The target is a GHKL domain-containing protein from Bacteroidota.

Target sequence: MIDTLKKFKNLEESEELLLAYQGIITDSLTNNLLTLAENKLAMVEYNSRIKKKVFNILVEVLQNIYHNQEEIRNSTFQEILVMVVKTSSSYEIISGNYIDQKNKSLLKKRIEEINQLTNDELRTKYRSKLDEGVFSDKGRAGLGIMDMVRKSGRPLQFGFKTIDDNYAYFSLQVTIKH

Starting minibinder sequence: MKRYEGFFVASMAVLKEFGSDSFLAMQDGDVLIILFEDEDGDSNKARLDYNPKTNSIKVRVYNQTKGKLVLEKVVKLN

The predicted pose of the binder on its target:
């Protein structure tokens, strides 16, 4: 009963649910999801550049979920949601996962800052972060978010819902236009 | 009730009936496929067929581990 599942319920008649998963994320599951997504995209999209873009953004989304879940692996809040939807003009990747409430403000601020960057500023900042040799988990998560915006060419839509004092639910939507 | 709302409601009802807390869903036209593990640990495949003429969903659940159909019913969406 998460806001992200509301997207499934409210899909328009012209939209197609390519893939939806709710459950635990593991390396094995991630590989299976990526294989299924690639197969579904091959059936509905003829432009190889668009297929590759959607696939690569899905990789970044799943890695972001995996990283967030590692930070709370001692909790009971381990289920994630990922959906891939085809619309008449776009692909949408929608995800949801729990996060530690203490990380909410930093994550929110980071996404807001990245969303405000121009394409040139984003490219420069992304290259600078790569050159610094970012090896921390938090540094790698920040690169993933920048890469989602860089590859989609669009600001990310996102939200948070407080669950309790310790956990929040983070939702993310990436739109990929043709 | 519209098609995707019907798919959602029927999907959640199936998952609840079989005690599943996870699922993989894929759509092909007016058919929604749901793969899930039931409370006994068996692999199941639900097939939800939307019929626009009757505004209803035919639900069939196949227990893939046991190789048999374990549920078949029709849900009217009004």
């Amino acid at each position: 009963m998460i806001d992200t599942l509301k997207k499934f319920k409210n899909l328009e008649e012209s939209e197609e649910l390519l893939l939806a998963y709710q459950g635990i994320i593991t390396d094995s599951l991630t590989n299976n999801l990526l294989t299924l997504a690639e197969n579904k995209l091959a059936m509905v999209e003829y432009n190889s550049r668009i297929k590759k873009k959607v696939f690569n953004i899905l990789v970044e989304v799943l890695q972001n979920i995996y990283h967030n879940q590692e930070e709370i692996r001692n909790s009971t809040f381990q289920e994630i949601l990922v959906m891939v939807v085809k619309t008449s003009s776009s692909y949408e990747i929608i995800s949801g996962n729990y996060i530690d409430q203490k990380n909410k403000s930093l994550l929110k601020k980071r996404i807001e800052e990245i969303n405000q960057l121009t394409n040139d500023e984003l490219r420069t900042k992304y290259r600078s972060k790569l050159d610094e040799g970012v090896f921390s988990d938090k540094g790698r998560a920040g690169l993933g978010i920048m890469d989602m915006v860089r590859k989609s060419g669009r600001p990310l839509q996102f939200g948070f819902k407080t669950i309790d004092d310790n956990y929040a639910y983070f939702s993310l939507q990436v739109t990929i236009k043709h | 009730m519209k098609r995707y709302e019907g798919f959602f409601v029927a999907s959640m009802a199936v998952l609840k009936e079989f005690g599943s807390d996870s699922f993989l869903a894929m759509q092909d036209g007016d058919v929604l496929i749901i793969l899930f593990e039931d409370e006994d640990g068996d692999s199941n495949k639900a097939r939800l067929d939307y019929n626009p003429k009757t505004n209803s969903i035919k639900v069939r659940v196949y227990n893939q581990t046991k190789g048999k159909l374990v549920l078949e019913k029709v849900v009217k969406l009004n």

The structures and outcomes here are computed rather than measured, so every effect on binding is a prediction.

What happens when F7W and V9Y are made in the binder's first helix? The variant ranks higher and becomes the working design. V9 had no steady target contact, whereas the longer Y9 lies against target K9 and hydrogen-bonds to it. W7 gives up a faint touch on target F8, which binder L32 now contacts. Tyrosine's reach plausibly explains the gain, though neither substitution is tested alone.

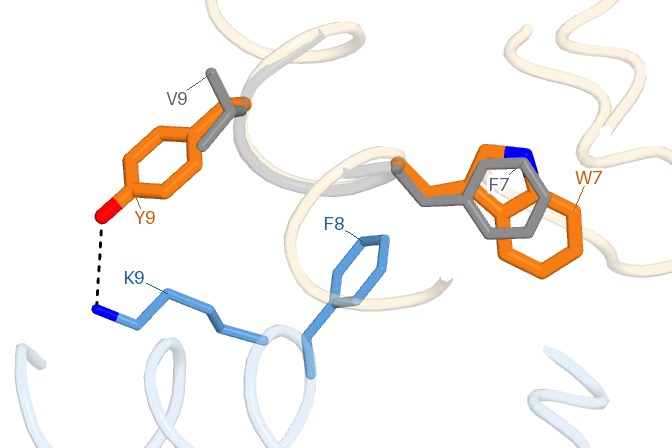
V9Y and F7W near target F8 and K9, with old side chains gray, new ones orange and target residues blue. Dashes in these pictures mark polar contacts in a single prediction; a bond that most other predictions lack is treated as absent in the text.

How do R3Y, Y4M, F8E and Y9F, all in that helix, affect the design? They are expected to hurt greatly. Y3 loses arginine's salt bridge to target E13, M4 only grazes the loop that Y4 gripped, and F9 no longer holds target K9. Binder F8 had nestled against target L5, F8 and K9, but glutamate keeps only K9, probably because its charge suits that largely nonpolar patch poorly.

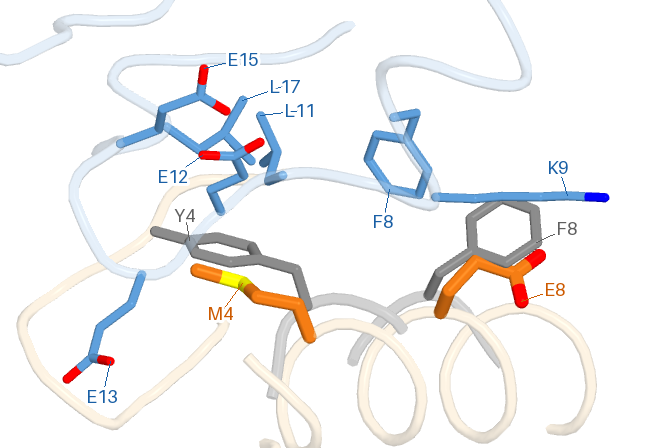
Y4M and F8E beside target F8, K9, L11, E12, E13 and E15.

What about R3Y, E5R and F8P in the helix, with L24M in the first strand? This variant ranks far lower. New contacts do form: Y3 reaches target F8, L11 and L17, R5 pairs with target E12, and M24 adds target L33. However, the salt bridge to target E13 disappears, as does binder Y4's hold on the target loop. P8 loses target L5, and proline may also distort the helix.

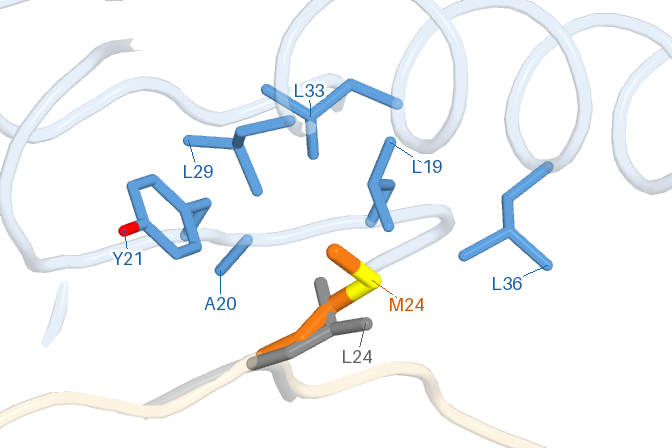
L24M among target L19, A20, Y21, L29, L33 and L36.

Where do R3N, F8I, L24F and A25V leave the design? Far lower in the ranking. In the strand, F24 adds target L29 and L33, and V25 adds target L17. In the helix, neutral N3 lets go of target E13, and I8 retains only target F8. Extra nonpolar contact along the strand seems unable to make up for a loosened helix.

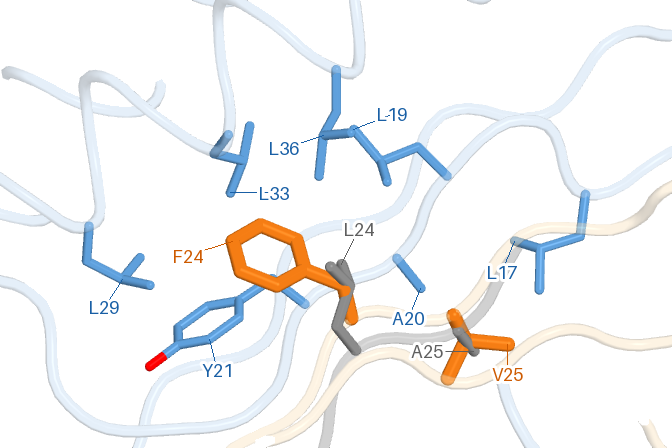
L24F and A25V with target L17, L19, A20, Y21, L29, L33 and L36.

How does the pair R3I and A25R fare? It is expected to hurt badly, and the binder cannot be placed on the target with confidence, so there are no new contacts to interpret. Isoleucine cannot replace R3's salt bridge to target E13. Binder A25 makes a backbone hydrogen bond with target A20 in nonpolar surroundings, where a long, charged arginine may fit poorly.

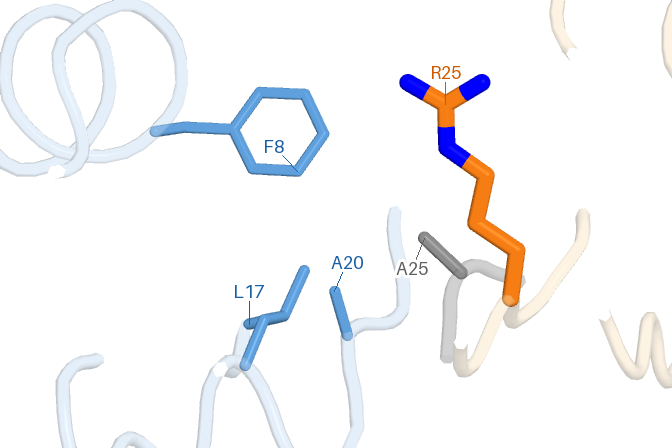
A25R near target F8, L17 and A20.

What do I34V and R47E, in the binder's second and third strands, do? The ranking stays about level, and the working design is unchanged. Neither position has a steady target contact before or after, which may be why even a charge reversal is tolerated. The hydrogen bond from binder Y9 to target K9 drops out, suggesting that this bond is not essential.

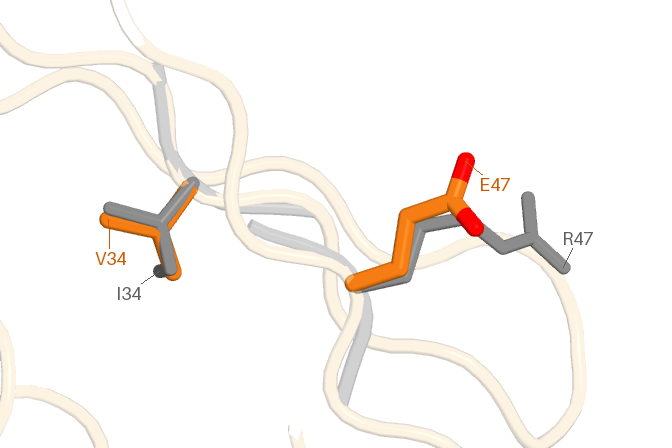
I34V and R47E, with no target residue close enough to be drawn.

What follows from R3K, Y4D, L24E and Q27E? The variant ranks much lower, and the binder adopts a different pose. K3 keeps a positive charge but has no steady partner. D4 moves from the target loop to target Q22, while E24 and E27 leave the original site to pair with target K104 and K161. The added acids may be unwelcome at a site that is itself rich in glutamates and leucines.

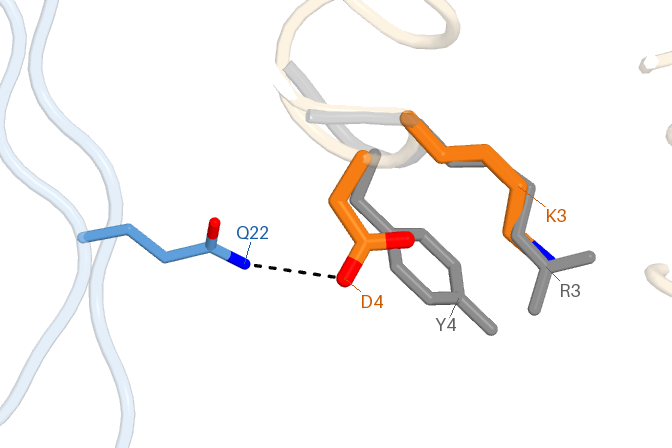
Y4D and R3K with target Q22, the old binder laid onto the new pose.

Do Y4R, F8T, Y9F and L24S move the ranking? Yes, it falls sharply. R4 still contacts target L11 and the backbone of target E15, but T8 merely brushes target K9, and F9 loses it. S24 gives up leucine's fit against target L19, Y21 and L36. The small, polar side chains at binder positions 8 and 24 probably leave both nonpolar patches underfilled.

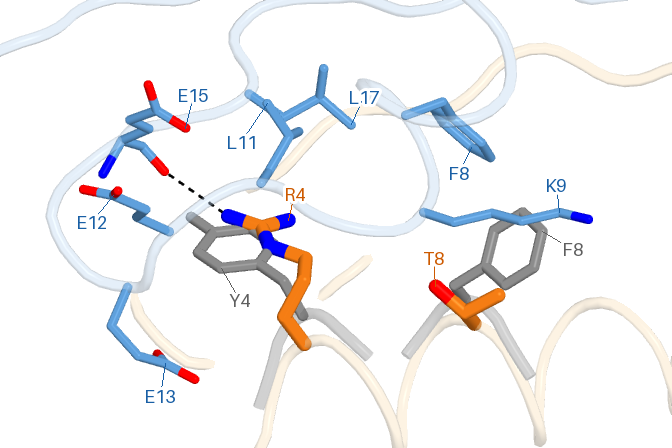
Y4R and F8T beside target F8, K9, L11, E12, E13 and E15.

What is the effect of combining F8N, S22G, F23Y and A25L? The set is expected to hurt substantially. Y23 adds a hydrogen bond to target Q22, and L25 gains target F8 and L17, while loop position 22 remains marginal. Meanwhile N8 loses target L5, binder Y9 loses target K9, and binder L24 loses target L19. Polar asparagine may be a poor stand-in for the ring, or the larger leucine may shift its neighbors.

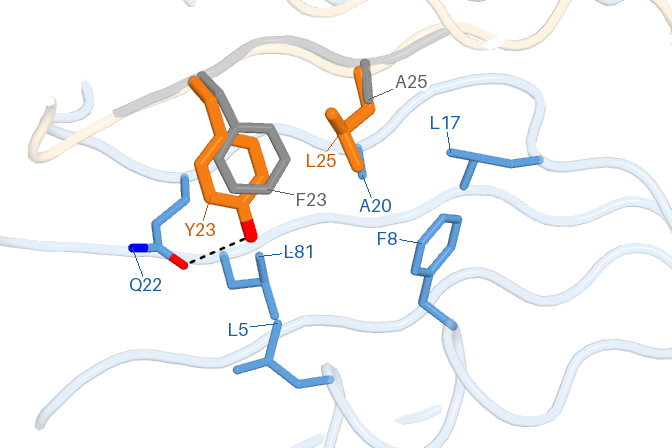
A25L and F23Y near target L5, F8, L17, A20 and Q22.

How do the neighboring strand substitutions F23K and L24A compare with the working design? They rank far below it. K23 preserves the backbone pairing with target Q22 and adds another hydrogen bond there. A24, though, is too short to fill leucine's place against target L19, Y21 and L36, a likely cost. Binder R3 and E5 also lose some of their hold on the target.

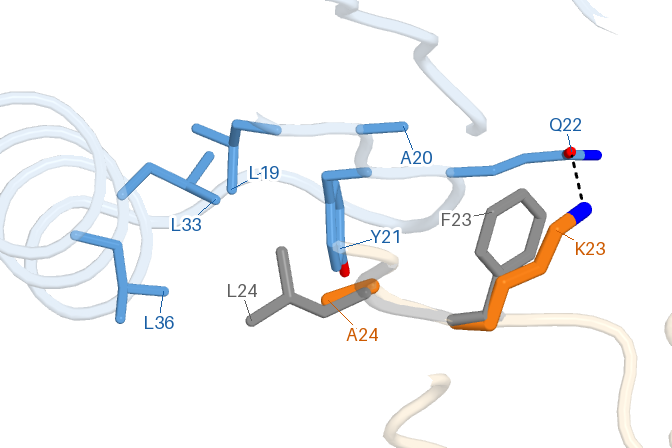
F23K and L24A with target L19, A20, Y21, Q22, L33 and L36.

What comes of K2D, D21H, L24F and Q27M? This variant also ranks much lower. Binder loop positions 2 and 21 make little contact either way. F24 trades target L19 for L33. M27 retains the backbone bonds to target L17 and K40, but lacks the amide through which glutamine also bonds to the L17 backbone. Either strand substitution could contribute to the drop.

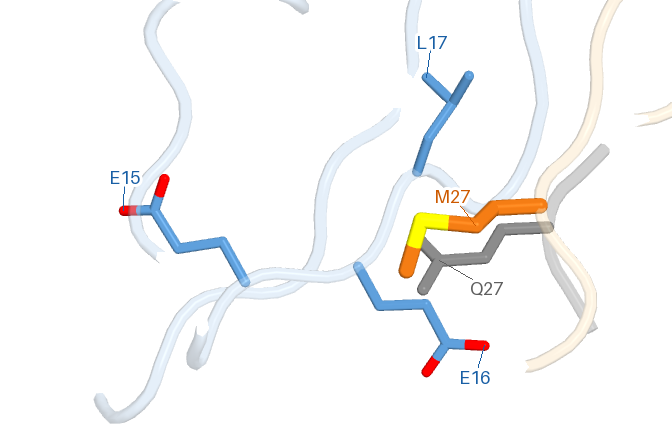
Q27M beside target E15, E16 and L17.

What if Y4Q, F8M, F23D and Q27N are made together? They are expected to hurt severely, and no reliable binding arrangement emerges. The set removes the aromatic rings that met the target's loop, its first helix and its Q22, and shortens the amide side chain that reached target L17. These losses may add up, but their shares cannot be separated.

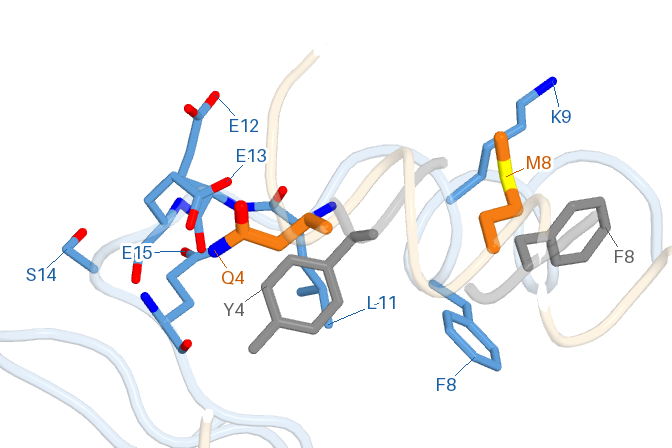
Y4Q and F8M near target F8, K9, L11, E12, E13 and E15, with the variant laid onto the earlier design's pose.

How does the binder respond to R3I with L24F? It ranks far lower. I3 only skims target E13, where arginine formed a salt bridge, and F24 again exchanges target L19 for L33. With no other contacts changing, the lost charge pair, the ring's different fit, or both are the likely causes.

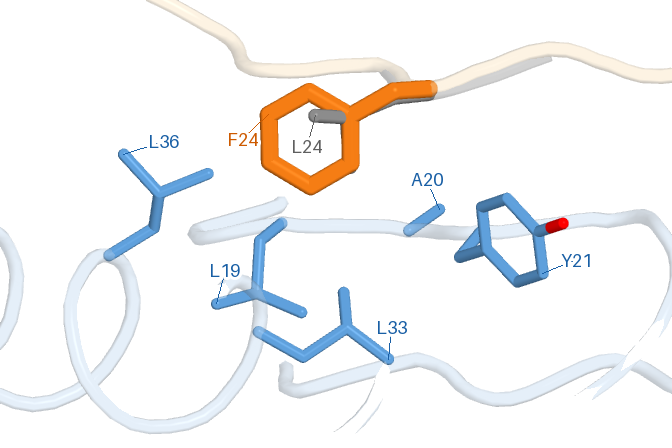
L24F among target L19, A20, Y21, L33 and L36.

Where does a variant with K2I, Y4E, E5V and Q27H land? Well below the working design, by a wide margin, and its placement on the target is too uncertain to read contacts from. The replaced Y4, E5 and Q27 had engaged the target's loop, K9 and L17, respectively. One possible problem is that E4 brings a negative charge toward target E12, E13 and E15.

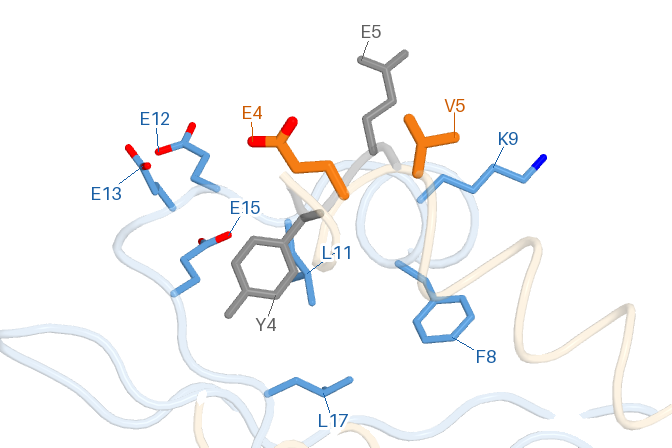
Y4E and E5V beside target K9, L11, E12, E13 and E15.

What do L24H and M26Q do to the first strand's fit? They are expected to hurt a great deal. H24 keeps target L36 but loses target L19 and Y21. Q26 settles against target L19, which methionine only grazed, but that apparently does not compensate. Both substitutions bring polar groups to a leucine-rich surface that probably prefers hydrocarbon.

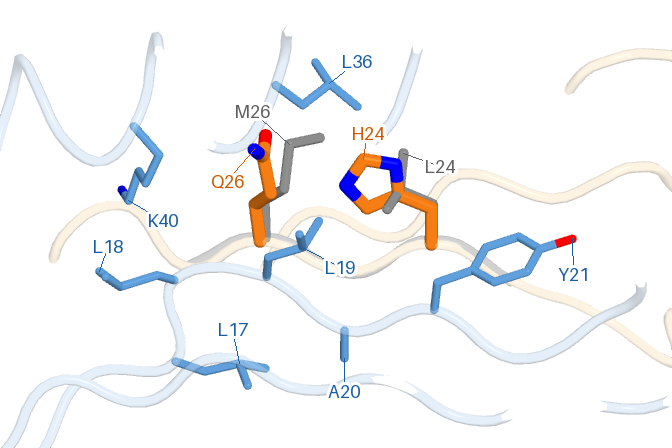
L24H and M26Q with target L17, L18, L19, Y21, L36 and K40.

What happens when L24A is paired with L32I in the second strand? The variant ranks lower. A24 again falls short of target L19 and L36, and I32 swaps leucine's contact with target F8 for a faint one with target L17. The drop is smaller than for L24A with F23K, which suggests that F23K is the more costly partner.

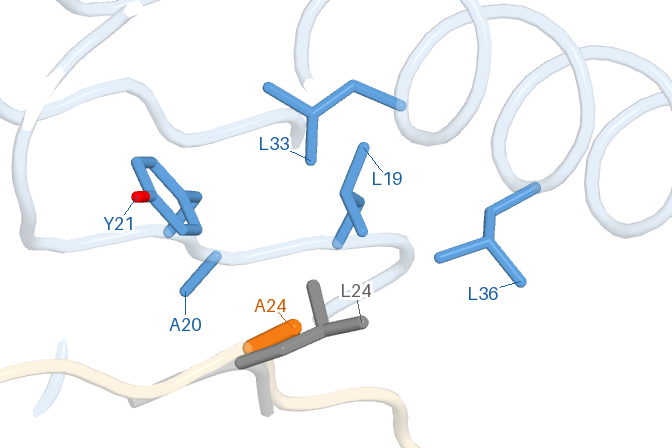
L24A among target L19, A20, Y21, L33 and L36.

How do Y4H, S43D, N44H and G67K perform? The variant ranks higher and becomes the working design. H4 loses tyrosine's contact with target E12 but keeps target L11 and the hydrogen bond to the E15 backbone, while binder R3 gains a bond to the backbone of target E13. The smaller ring may let the helix sit better against this loop. The other substitutions, in the third and fifth strands, have no steady target contact, but indirect effects are possible, so Y4H cannot take sole credit.

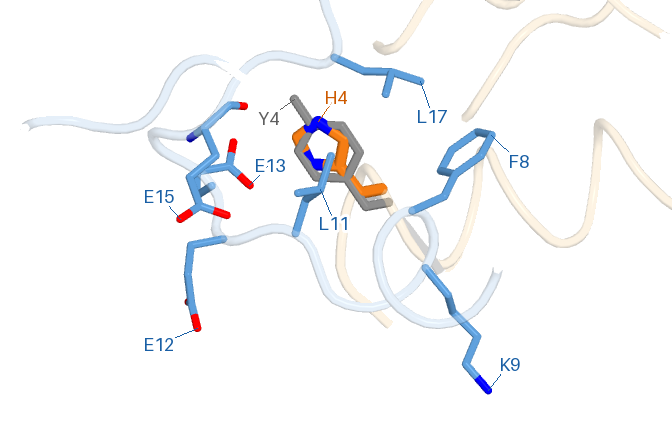
Y4H beside target F8, K9, L11, E12, E13 and E15.

This design is the best overall. It carries F7W, V9Y, Y4H, S43D, N44H and G67K, ranks far higher than the starting design, and has a confidently predicted interface.

Final sequence: MKRHEGWFYASMAVLKEFGSDSFLAMQDGDVLIILFEDEDGDDHKARLDYNPKTNSIKVRVYNQTKKKLVLEKVVKLN

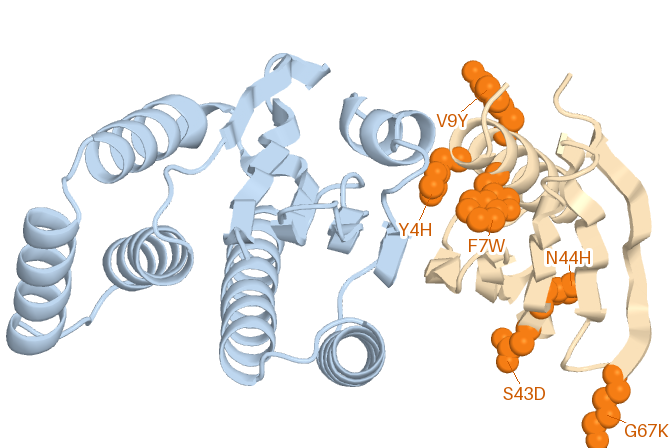
The whole final complex, with the target pale blue, the binder pale orange and side chains that differ from the start shown as orange spheres.

The predictions favor a binder that holds this target with a helix and a strand together, although preferences at single positions are inferred from grouped substitutions. In the binder's helix, they favor arginine at 3 to pair with target E13, and a hydrogen-bonding ring at 4, histidine or tyrosine, against target L11 and the E15 backbone. Phenylalanine at 8 covers target L5, F8 and K9, and binder E5 and Y9 also engage that lysine.

Along the binder's strand, the predictions favor F23 and a small A25, whose backbones pair with target Q22 and A20. Leucine at 24 fits target L19, Y21 and L36, and every variant with a smaller, larger or polar replacement ranks lower. Glutamine at 27 secures the target's L17 backbone, and binder L32 adds nonpolar cover for target F8.

The predictions argue against removing binder R3, placing acids at position 4, or giving up the nonpolar fit at 8 and 24. New contacts elsewhere do not make up for those changes in these variants, whereas positions away from the target, such as 34 and 47, appear more forgiving.